# Fitting an antibody to the helical face of ParE

The site on ParE, a plasmid stabilization system protein from Acidaminobacter, poses a mixed chemical problem. Its helices display nonpolar side chains among acidic and basic ones, so a binder must cover the greasy patches without burying charges that have no partner. The binder here is an antibody Fv.

Target sequence: MDNTFTIEYLPLAEEDIKTIFDYIRIDDPNTAVKILDQFDKKIDLLTNFPYMGAVPRDPYIAQMKYRFLVVETFLVFYVVMEELNKVEIRRVFNSKQKYDAFL

Starting antibody: VH: QVQLVQSGGGVVQPRRSLRLSCAASGFTFSNSRMHWVRQAPGKGLEWVAVISKGASAKYYADSVKGRFTVSRDNSKNTLYLQMNSLRAEDTSVYYCARALYLELYDGRISMWFDTWGQGTLVTVSS VL: QPVLTQPPSASGSPGQRVTISCSGSSSNIGKESVNWYQQLPGTAPKLLIYSNNKRASGVPDRFSGSKSGTSASLAISGLQSEDEAVYYCAATDSSNLLIFVFGGGTKLTVL

Residues are numbered sequentially along each chain. At the start, heavy-chain loops meet target Glu14, Asp37 and Asp40, while light-chain CDR-L3 covers target Phe21, Pro29 and Val33.

Each trial alters the best design so far, called the template. All structures and binding changes are computed predictions, not measurements.

## 1. Heavy-chain lysine 53 to arginine and glycine 54 to threonine

With heavy-chain Arg53 and Thr54, predicted affinity is far lower than the template's. In CDR-H2, Lys53 forms a salt bridge with target Asp37 and touches Asp40, while the Gly54 backbone hydrogen bonds to target Tyr9 and Asp40. Both replacements add bulk, but the variant cannot be placed reliably, and this trial cannot separate their effects.

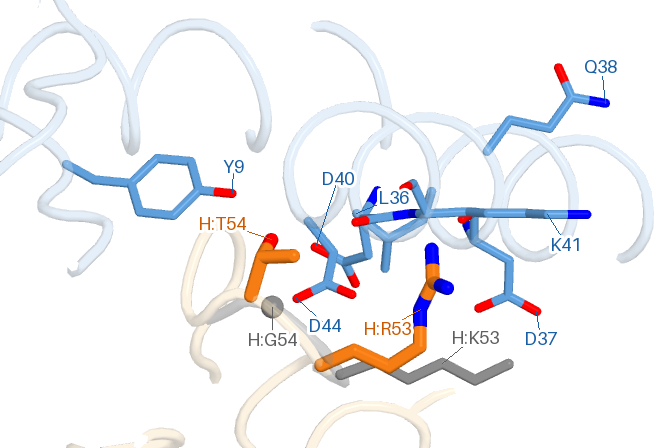
Heavy-chain lysine 53 to arginine and glycine 54 to threonine, overlaid on the template's pose, with old side chains gray, new ones orange and target residues, including Tyr9, Asp37 and Asp40, blue. Here and below, any dashes link polar atoms that lie close in one sampled model; a bond that most other predictions lack is treated as absent in the text.

## 2. Heavy-chain glycine 54 to threonine and light-chain serine 95 to asparagine

Following these two substitutions, the antibody is predicted to bind more strongly. Heavy-chain Thr54 hydrogen bonds to target Tyr9 and Asp40 and rests against Asp40 and Asp44, offering a hydroxyl and a methyl where glycine has only backbone. Light-chain Asn95 keeps serine's backbone hydrogen bond to target Arg25.

A few contacts disappear elsewhere, including the bond from heavy-chain Ser52 to target Asp40. Neither substitution is isolated, and both enter the template. Since threonine can fit here, arginine is the likelier problem in trial 1.

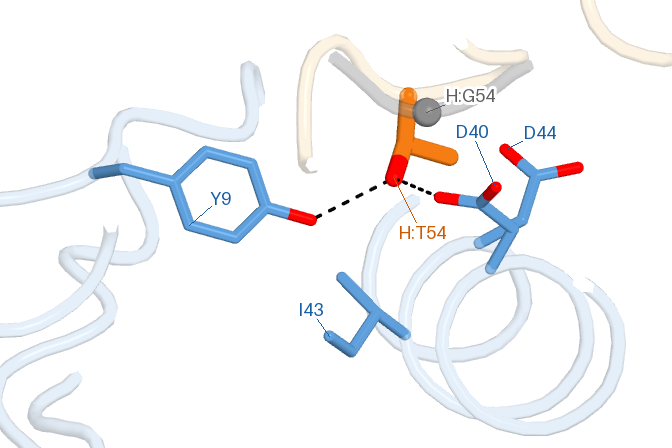
Heavy-chain glycine 54 to threonine, with target Tyr9, Asp40, Ile43 and Asp44.

## 3. Heavy-chain arginine 33 to asparagine and light-chain serine 94 to threonine

This pair is expected to weaken binding greatly. Heavy-chain Arg33, in CDR-H1, forms a salt bridge with target Asp37, whereas light-chain Ser94 only grazes target Pro29. Asparagine lacks arginine's reach and charge, a plausible cost, though the paired change and the lack of a dependable modelled complex leave the cause open.

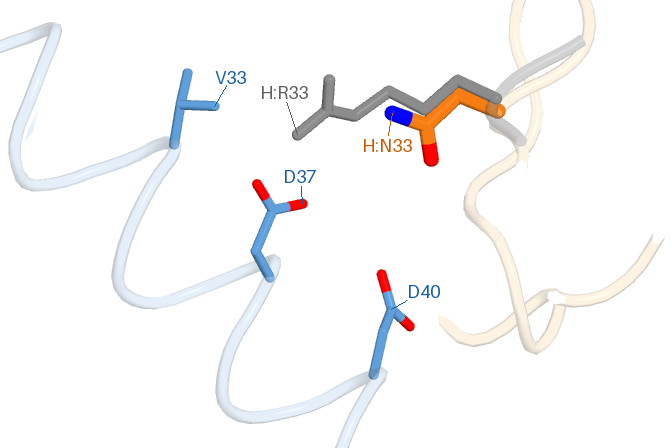
Heavy-chain arginine 33 to asparagine, overlaid on the template's pose beside target Val33, Asp37 and Asp40.

## 4. Light-chain asparagine 96 to tyrosine

Taken on its own, light-chain Tyr96 appears to disfavor binding in the model. Asparagine at this CDR-L3 position lies against target Arg25, and tyrosine keeps that contact while adding a hydrogen bond. Elsewhere, light-chain Leu98 leaves target Leu36 and heavy-chain Ile109 meets target Lys34. These shifts do not clearly explain the decline, but an extra hydrogen bond evidently guarantees nothing.

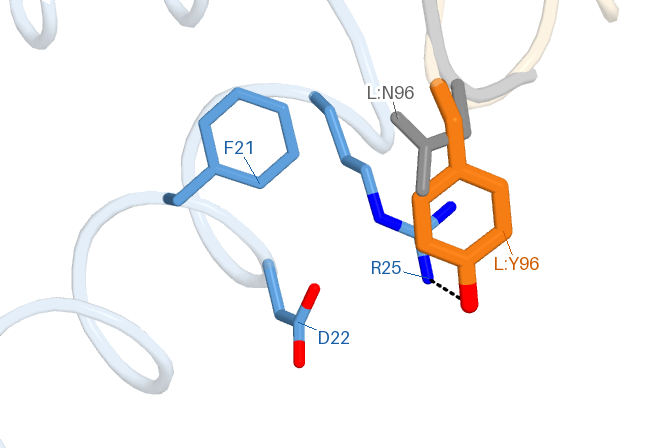
Light-chain asparagine 96 to tyrosine, with target Phe21, Asp22 and Arg25.

## 5. Heavy-chain lysine 53 to tyrosine and glycine 107 to histidine

The computed affinity of this double variant is far below the template's. Heavy-chain Tyr53 still reaches target Asp37 and Asp40, but a neutral hydrogen bond replaces lysine's salt bridge to Asp37. In CDR-H3, His107 loses glycine's backbone bond to target Lys34 and merely brushes that residue and Asn30. Heavy-chain Ile109 also parts from target Val33. Either substitution could be responsible.

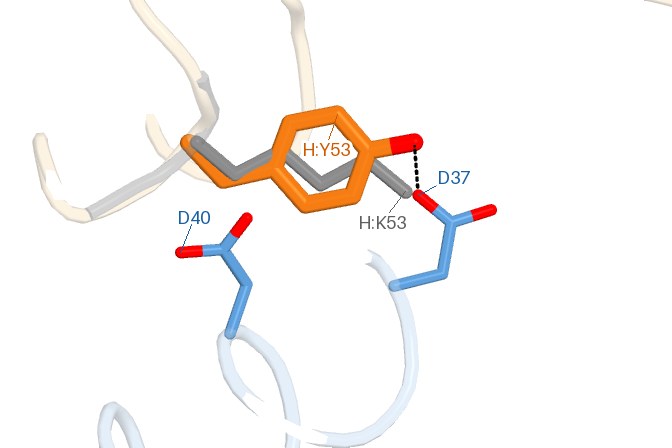
Heavy-chain lysine 53 to tyrosine, with target Asp37 and Asp40.

## 6. Light-chain leucine 98 to valine

Following the change to light-chain Val98, the antibody is predicted to bind much more weakly. Leucine extends from CDR-L3 to target Phe21 and Leu36. Valine is also nonpolar but shorter, so it may fail to reach this patch. The model finds no reliable arrangement in which to check that idea.

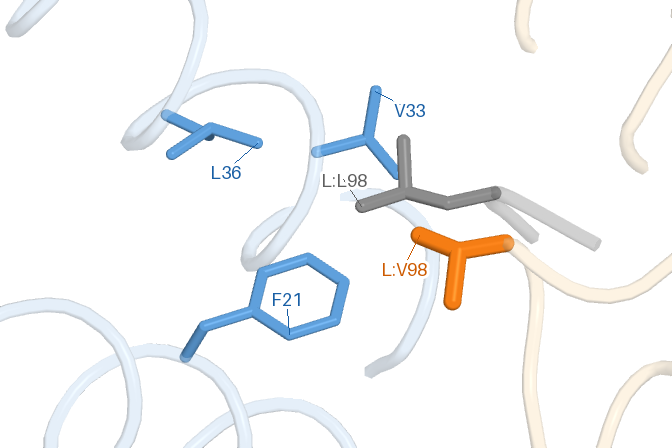
Light-chain leucine 98 to valine, overlaid on the template's pose beside target Phe21, Val33 and Leu36.

## 7. Light-chain leucine 97 to glutamate

Light-chain Glu97 is expected to weaken binding sharply. The template's leucine covers target Pro29, Asn30 and Val33, while the variant's placement is uncertain. A carboxylate here would probably have to shed water against a largely nonpolar patch with no positive charge to compensate.

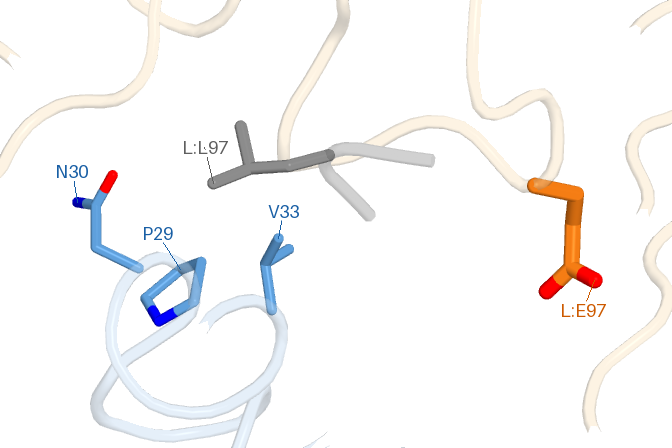
Light-chain leucine 97 to glutamate, overlaid on the template's pose beside target Pro29, Asn30 and Val33.

## 8. Light-chain leucine 98 to glycine

By itself, light-chain Gly98 strongly disfavors predicted binding. It removes the side chain that meets target Phe21 and Leu36 and may loosen the loop, and no trustworthy complex emerges. Together with the valine result, this suggests that the position needs leucine's nonpolar reach.

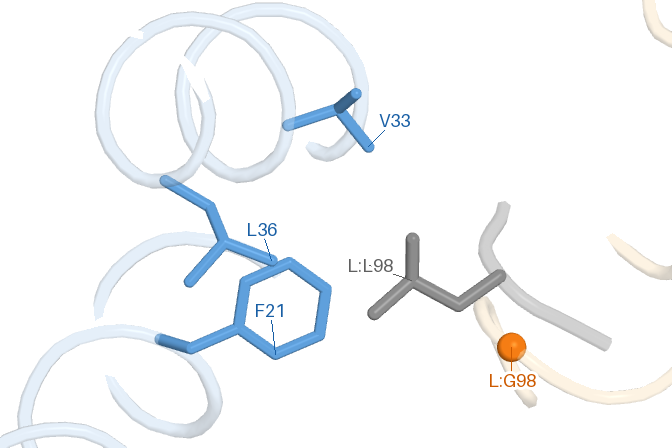
Light-chain leucine 98 to glycine, overlaid on the template's pose beside target Phe21, Val33 and Leu36.

## 9. Heavy-chain tyrosine 59 to proline

With heavy-chain Pro59, modelled affinity is much lower than the template's. Tyrosine does two jobs in CDR-H2, laying its ring against target Phe21 and hydrogen bonding to target Asp22. Proline makes no lasting contact. Heavy-chain Ser56 also loses touch with target Ile17, perhaps because proline's constrained backbone disturbs the loop.

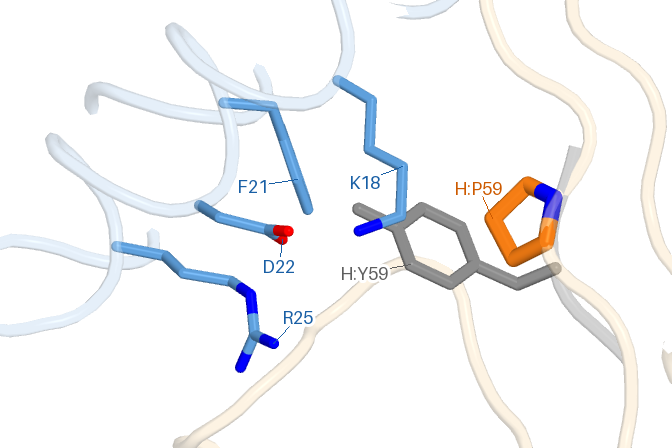
Heavy-chain tyrosine 59 to proline, with target Lys18, Phe21, Asp22 and Arg25.

## 10. Light-chain glutamate 32 to glutamine

Following the change to light-chain Gln32, the antibody is predicted to bind more strongly. Neither residue at this CDR-L1 position holds a steady contact with ParE. Elsewhere, heavy-chain Ile109 and Met111 gain contact with target Lys34 and Val33, respectively. Light-chain Asn96 meets target Phe21, and light-chain Leu98 leaves target Leu36.

Removing a negative charge may ease the approach to an acid-rich site or let neighboring loops settle, though either effect would be indirect. Gln32 joins the template.

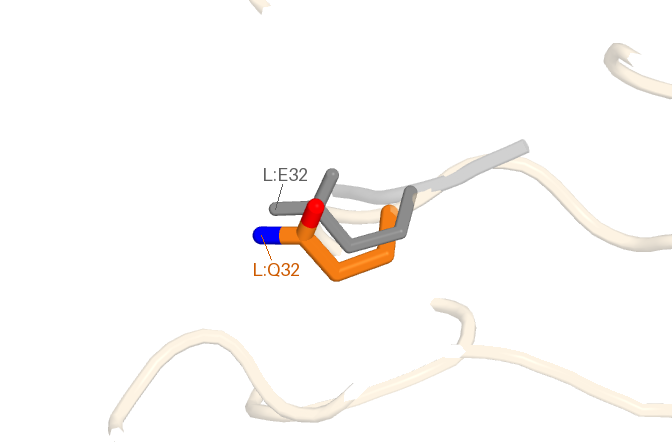
Light-chain glutamate 32 to glutamine, with no target residue near enough to draw.

## 11. Heavy-chain serine 56 to glutamine

Heavy-chain Gln56 is expected to weaken binding greatly. Serine in CDR-H2 tucks against target Tyr9 and Ile17 and hydrogen bonds to target Asp40. Glutamine can form hydrogen bonds too, but may be too long for this space, an inference made without a reliable structure of the variant complex.

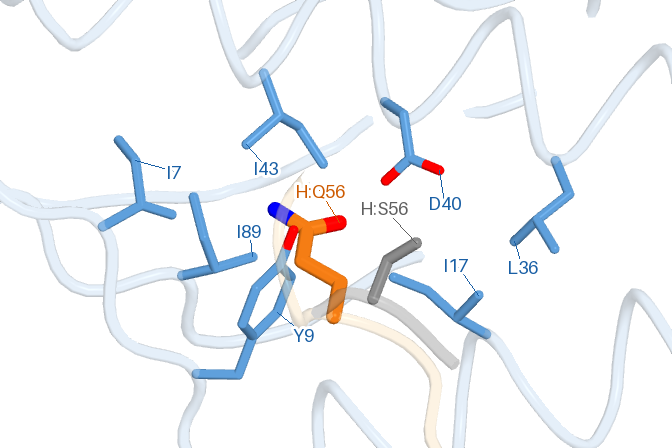
Heavy-chain serine 56 to glutamine, overlaid on the template's pose near target Tyr9, Ile17, Leu36 and Asp40.

## 12. Heavy-chain serine 56 to leucine

Taken alone, heavy-chain Leu56 appears to disfavor modelled binding, though less severely than glutamine. It keeps the contacts with target Tyr9 and Ile17 and adds packing against target Leu36, Phe39 and Asp40. However, the hydrogen bond to Asp40 is gone, and heavy-chain Ile109 separates from target Val33. Added nonpolar contact seems a poor trade for a small hydroxyl that partners the acid.

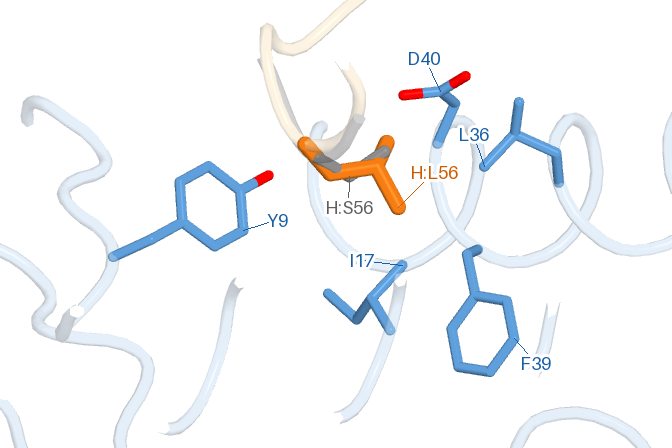
Heavy-chain serine 56 to leucine, with target Tyr9, Ile17, Leu36, Phe39 and Asp40.

## 13. Heavy-chain alanine 57 to valine

The predicted affinity of the heavy-chain Val57 variant is higher than the template's. Both alanine and valine touch target Leu36 from CDR-H2, and the only change in contact partners is that light-chain Asn96 leaves target Phe21. That does not explain the gain, although valine's two extra methyl groups may fill the space beside Leu36 more snugly. Val57 is carried forward.

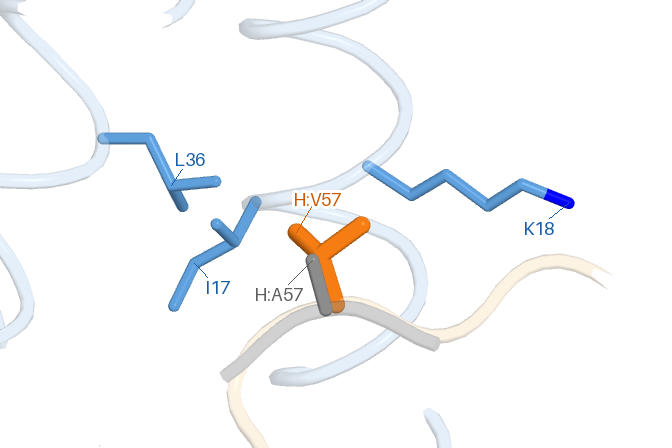
Heavy-chain alanine 57 to valine, with target Ile17, Lys18 and Leu36.

## 14. Heavy-chain lysine 58 to glutamate

Following this charge reversal in CDR-H2, the antibody is predicted to bind far more weakly. Heavy-chain Lys58 forms a salt bridge with target Glu14. The variant has no convincing docked position, but glutamate would presumably turn that attraction into repulsion.

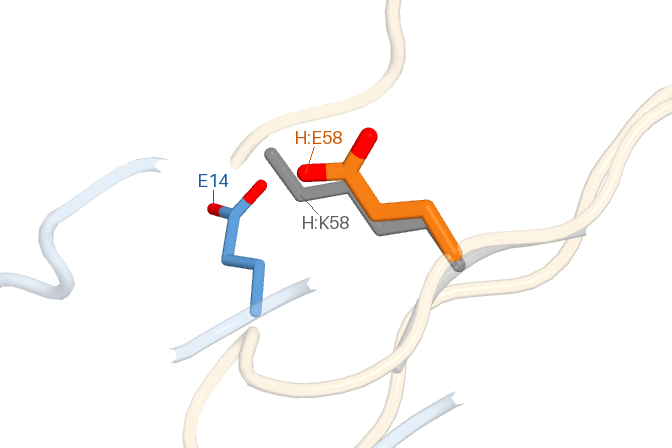
Heavy-chain lysine 58 to glutamate, overlaid on the template's pose beside target Glu14.

## 15. Heavy-chain serine 30 to glutamate and light-chain leucine 97 to isoleucine

Together, these substitutions are expected to weaken binding severely. In CDR-H1, serine's hydrogen bond to target Asp44 gives way to two negative charges close together. Light-chain Ile97 retains target Pro29 and Val33 but misses Asn30. Heavy-chain Gly107, Arg108 and Ile109 also lose contacts with target Asn30 or Lys34. Repulsion and altered shape could both contribute.

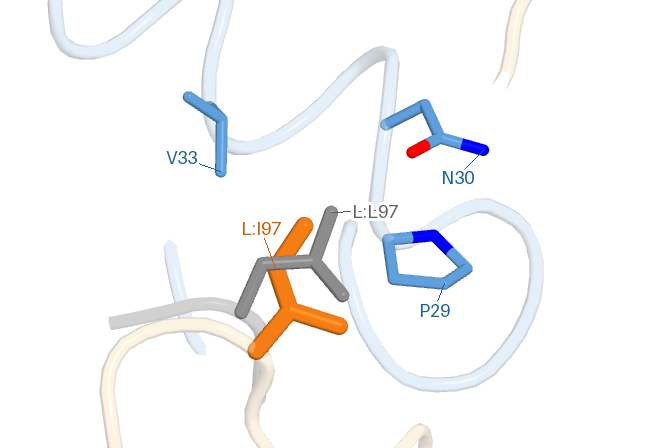
Light-chain leucine 97 to isoleucine, with target Pro29, Asn30 and Val33.

## 16. Heavy-chain methionine 111 to alanine

On its own, heavy-chain Ala111 appears binding-neutral in the model. Shortening this CDR-H3 side chain removes its contact with target Val33. Heavy-chain Tyr101 also loses its bond to target Asp37, and heavy-chain Arg108 leaves target Asn30. The contacts do not reveal why these losses cost so little. The template keeps methionine.

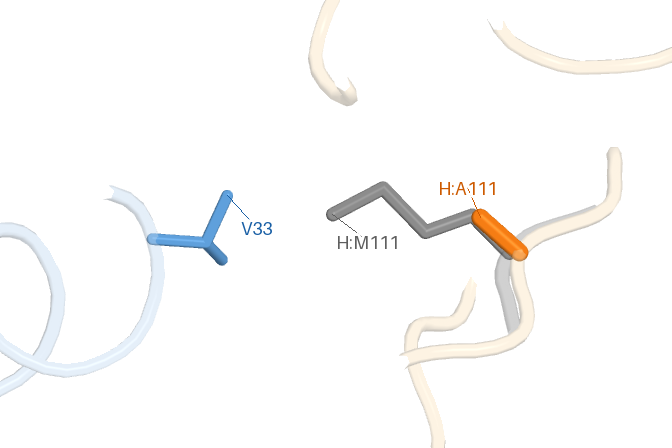
Heavy-chain methionine 111 to alanine, with target Val33.

## The final design

The best design comes from trial 13 and is predicted to bind far better than the starting antibody. It carries heavy-chain Thr54 and Val57 with light-chain Gln32 and Asn95.

Final sequence: VH: QVQLVQSGGGVVQPRRSLRLSCAASGFTFSNSRMHWVRQAPGKGLEWVAVISKTASVKYYADSVKGRFTVSRDNSKNTLYLQMNSLRAEDTSVYYCARALYLELYDGRISMWFDTWGQGTLVTVSS VL: QPVLTQPPSASGSPGQRVTISCSGSSSNIGKQSVNWYQQLPGTAPKLLIYSNNKRASGVPDRFSGSKSGTSASLAISGLQSEDEAVYYCAATDSNNLLIFVFGGGTKLTVL

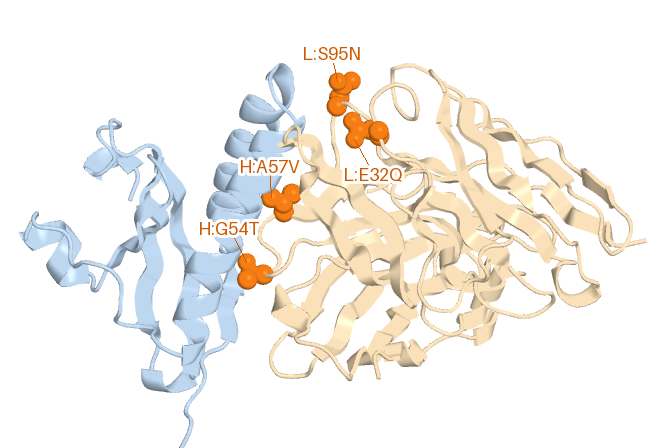
The whole final complex, with ParE pale blue, the antibody pale orange and side chains that differ from the start as orange spheres.

## What ParE wants from a binder

The predictions favor positive charges and small hydroxyls opposite the target's acids. Heavy-chain Arg33 and Lys53 pair with target Asp37, and heavy-chain Lys58 with target Glu14. Heavy-chain Thr54 and Ser56 hydrogen bond to target Asp40, and heavy-chain Ser30 to target Asp44. Of these positions, only 56 and 58 are tested alone.

On the nonpolar patches, they favor closely fitted side chains: light-chain Leu97 over target Pro29 and Val33, light-chain Leu98 and heavy-chain Tyr59 against target Phe21, and heavy-chain Val57 beside target Leu36. Outside the direct contacts, neutral glutamine is preferred to glutamate at light-chain position 32.

The changes to avoid, by these predictions, are placing acids opposite acids or nonpolar surface, shortening light-chain Leu98, replacing heavy-chain Tyr59 with proline, and adding bulk at heavy-chain 56 or light-chain 96, even when that bulk brings new contacts.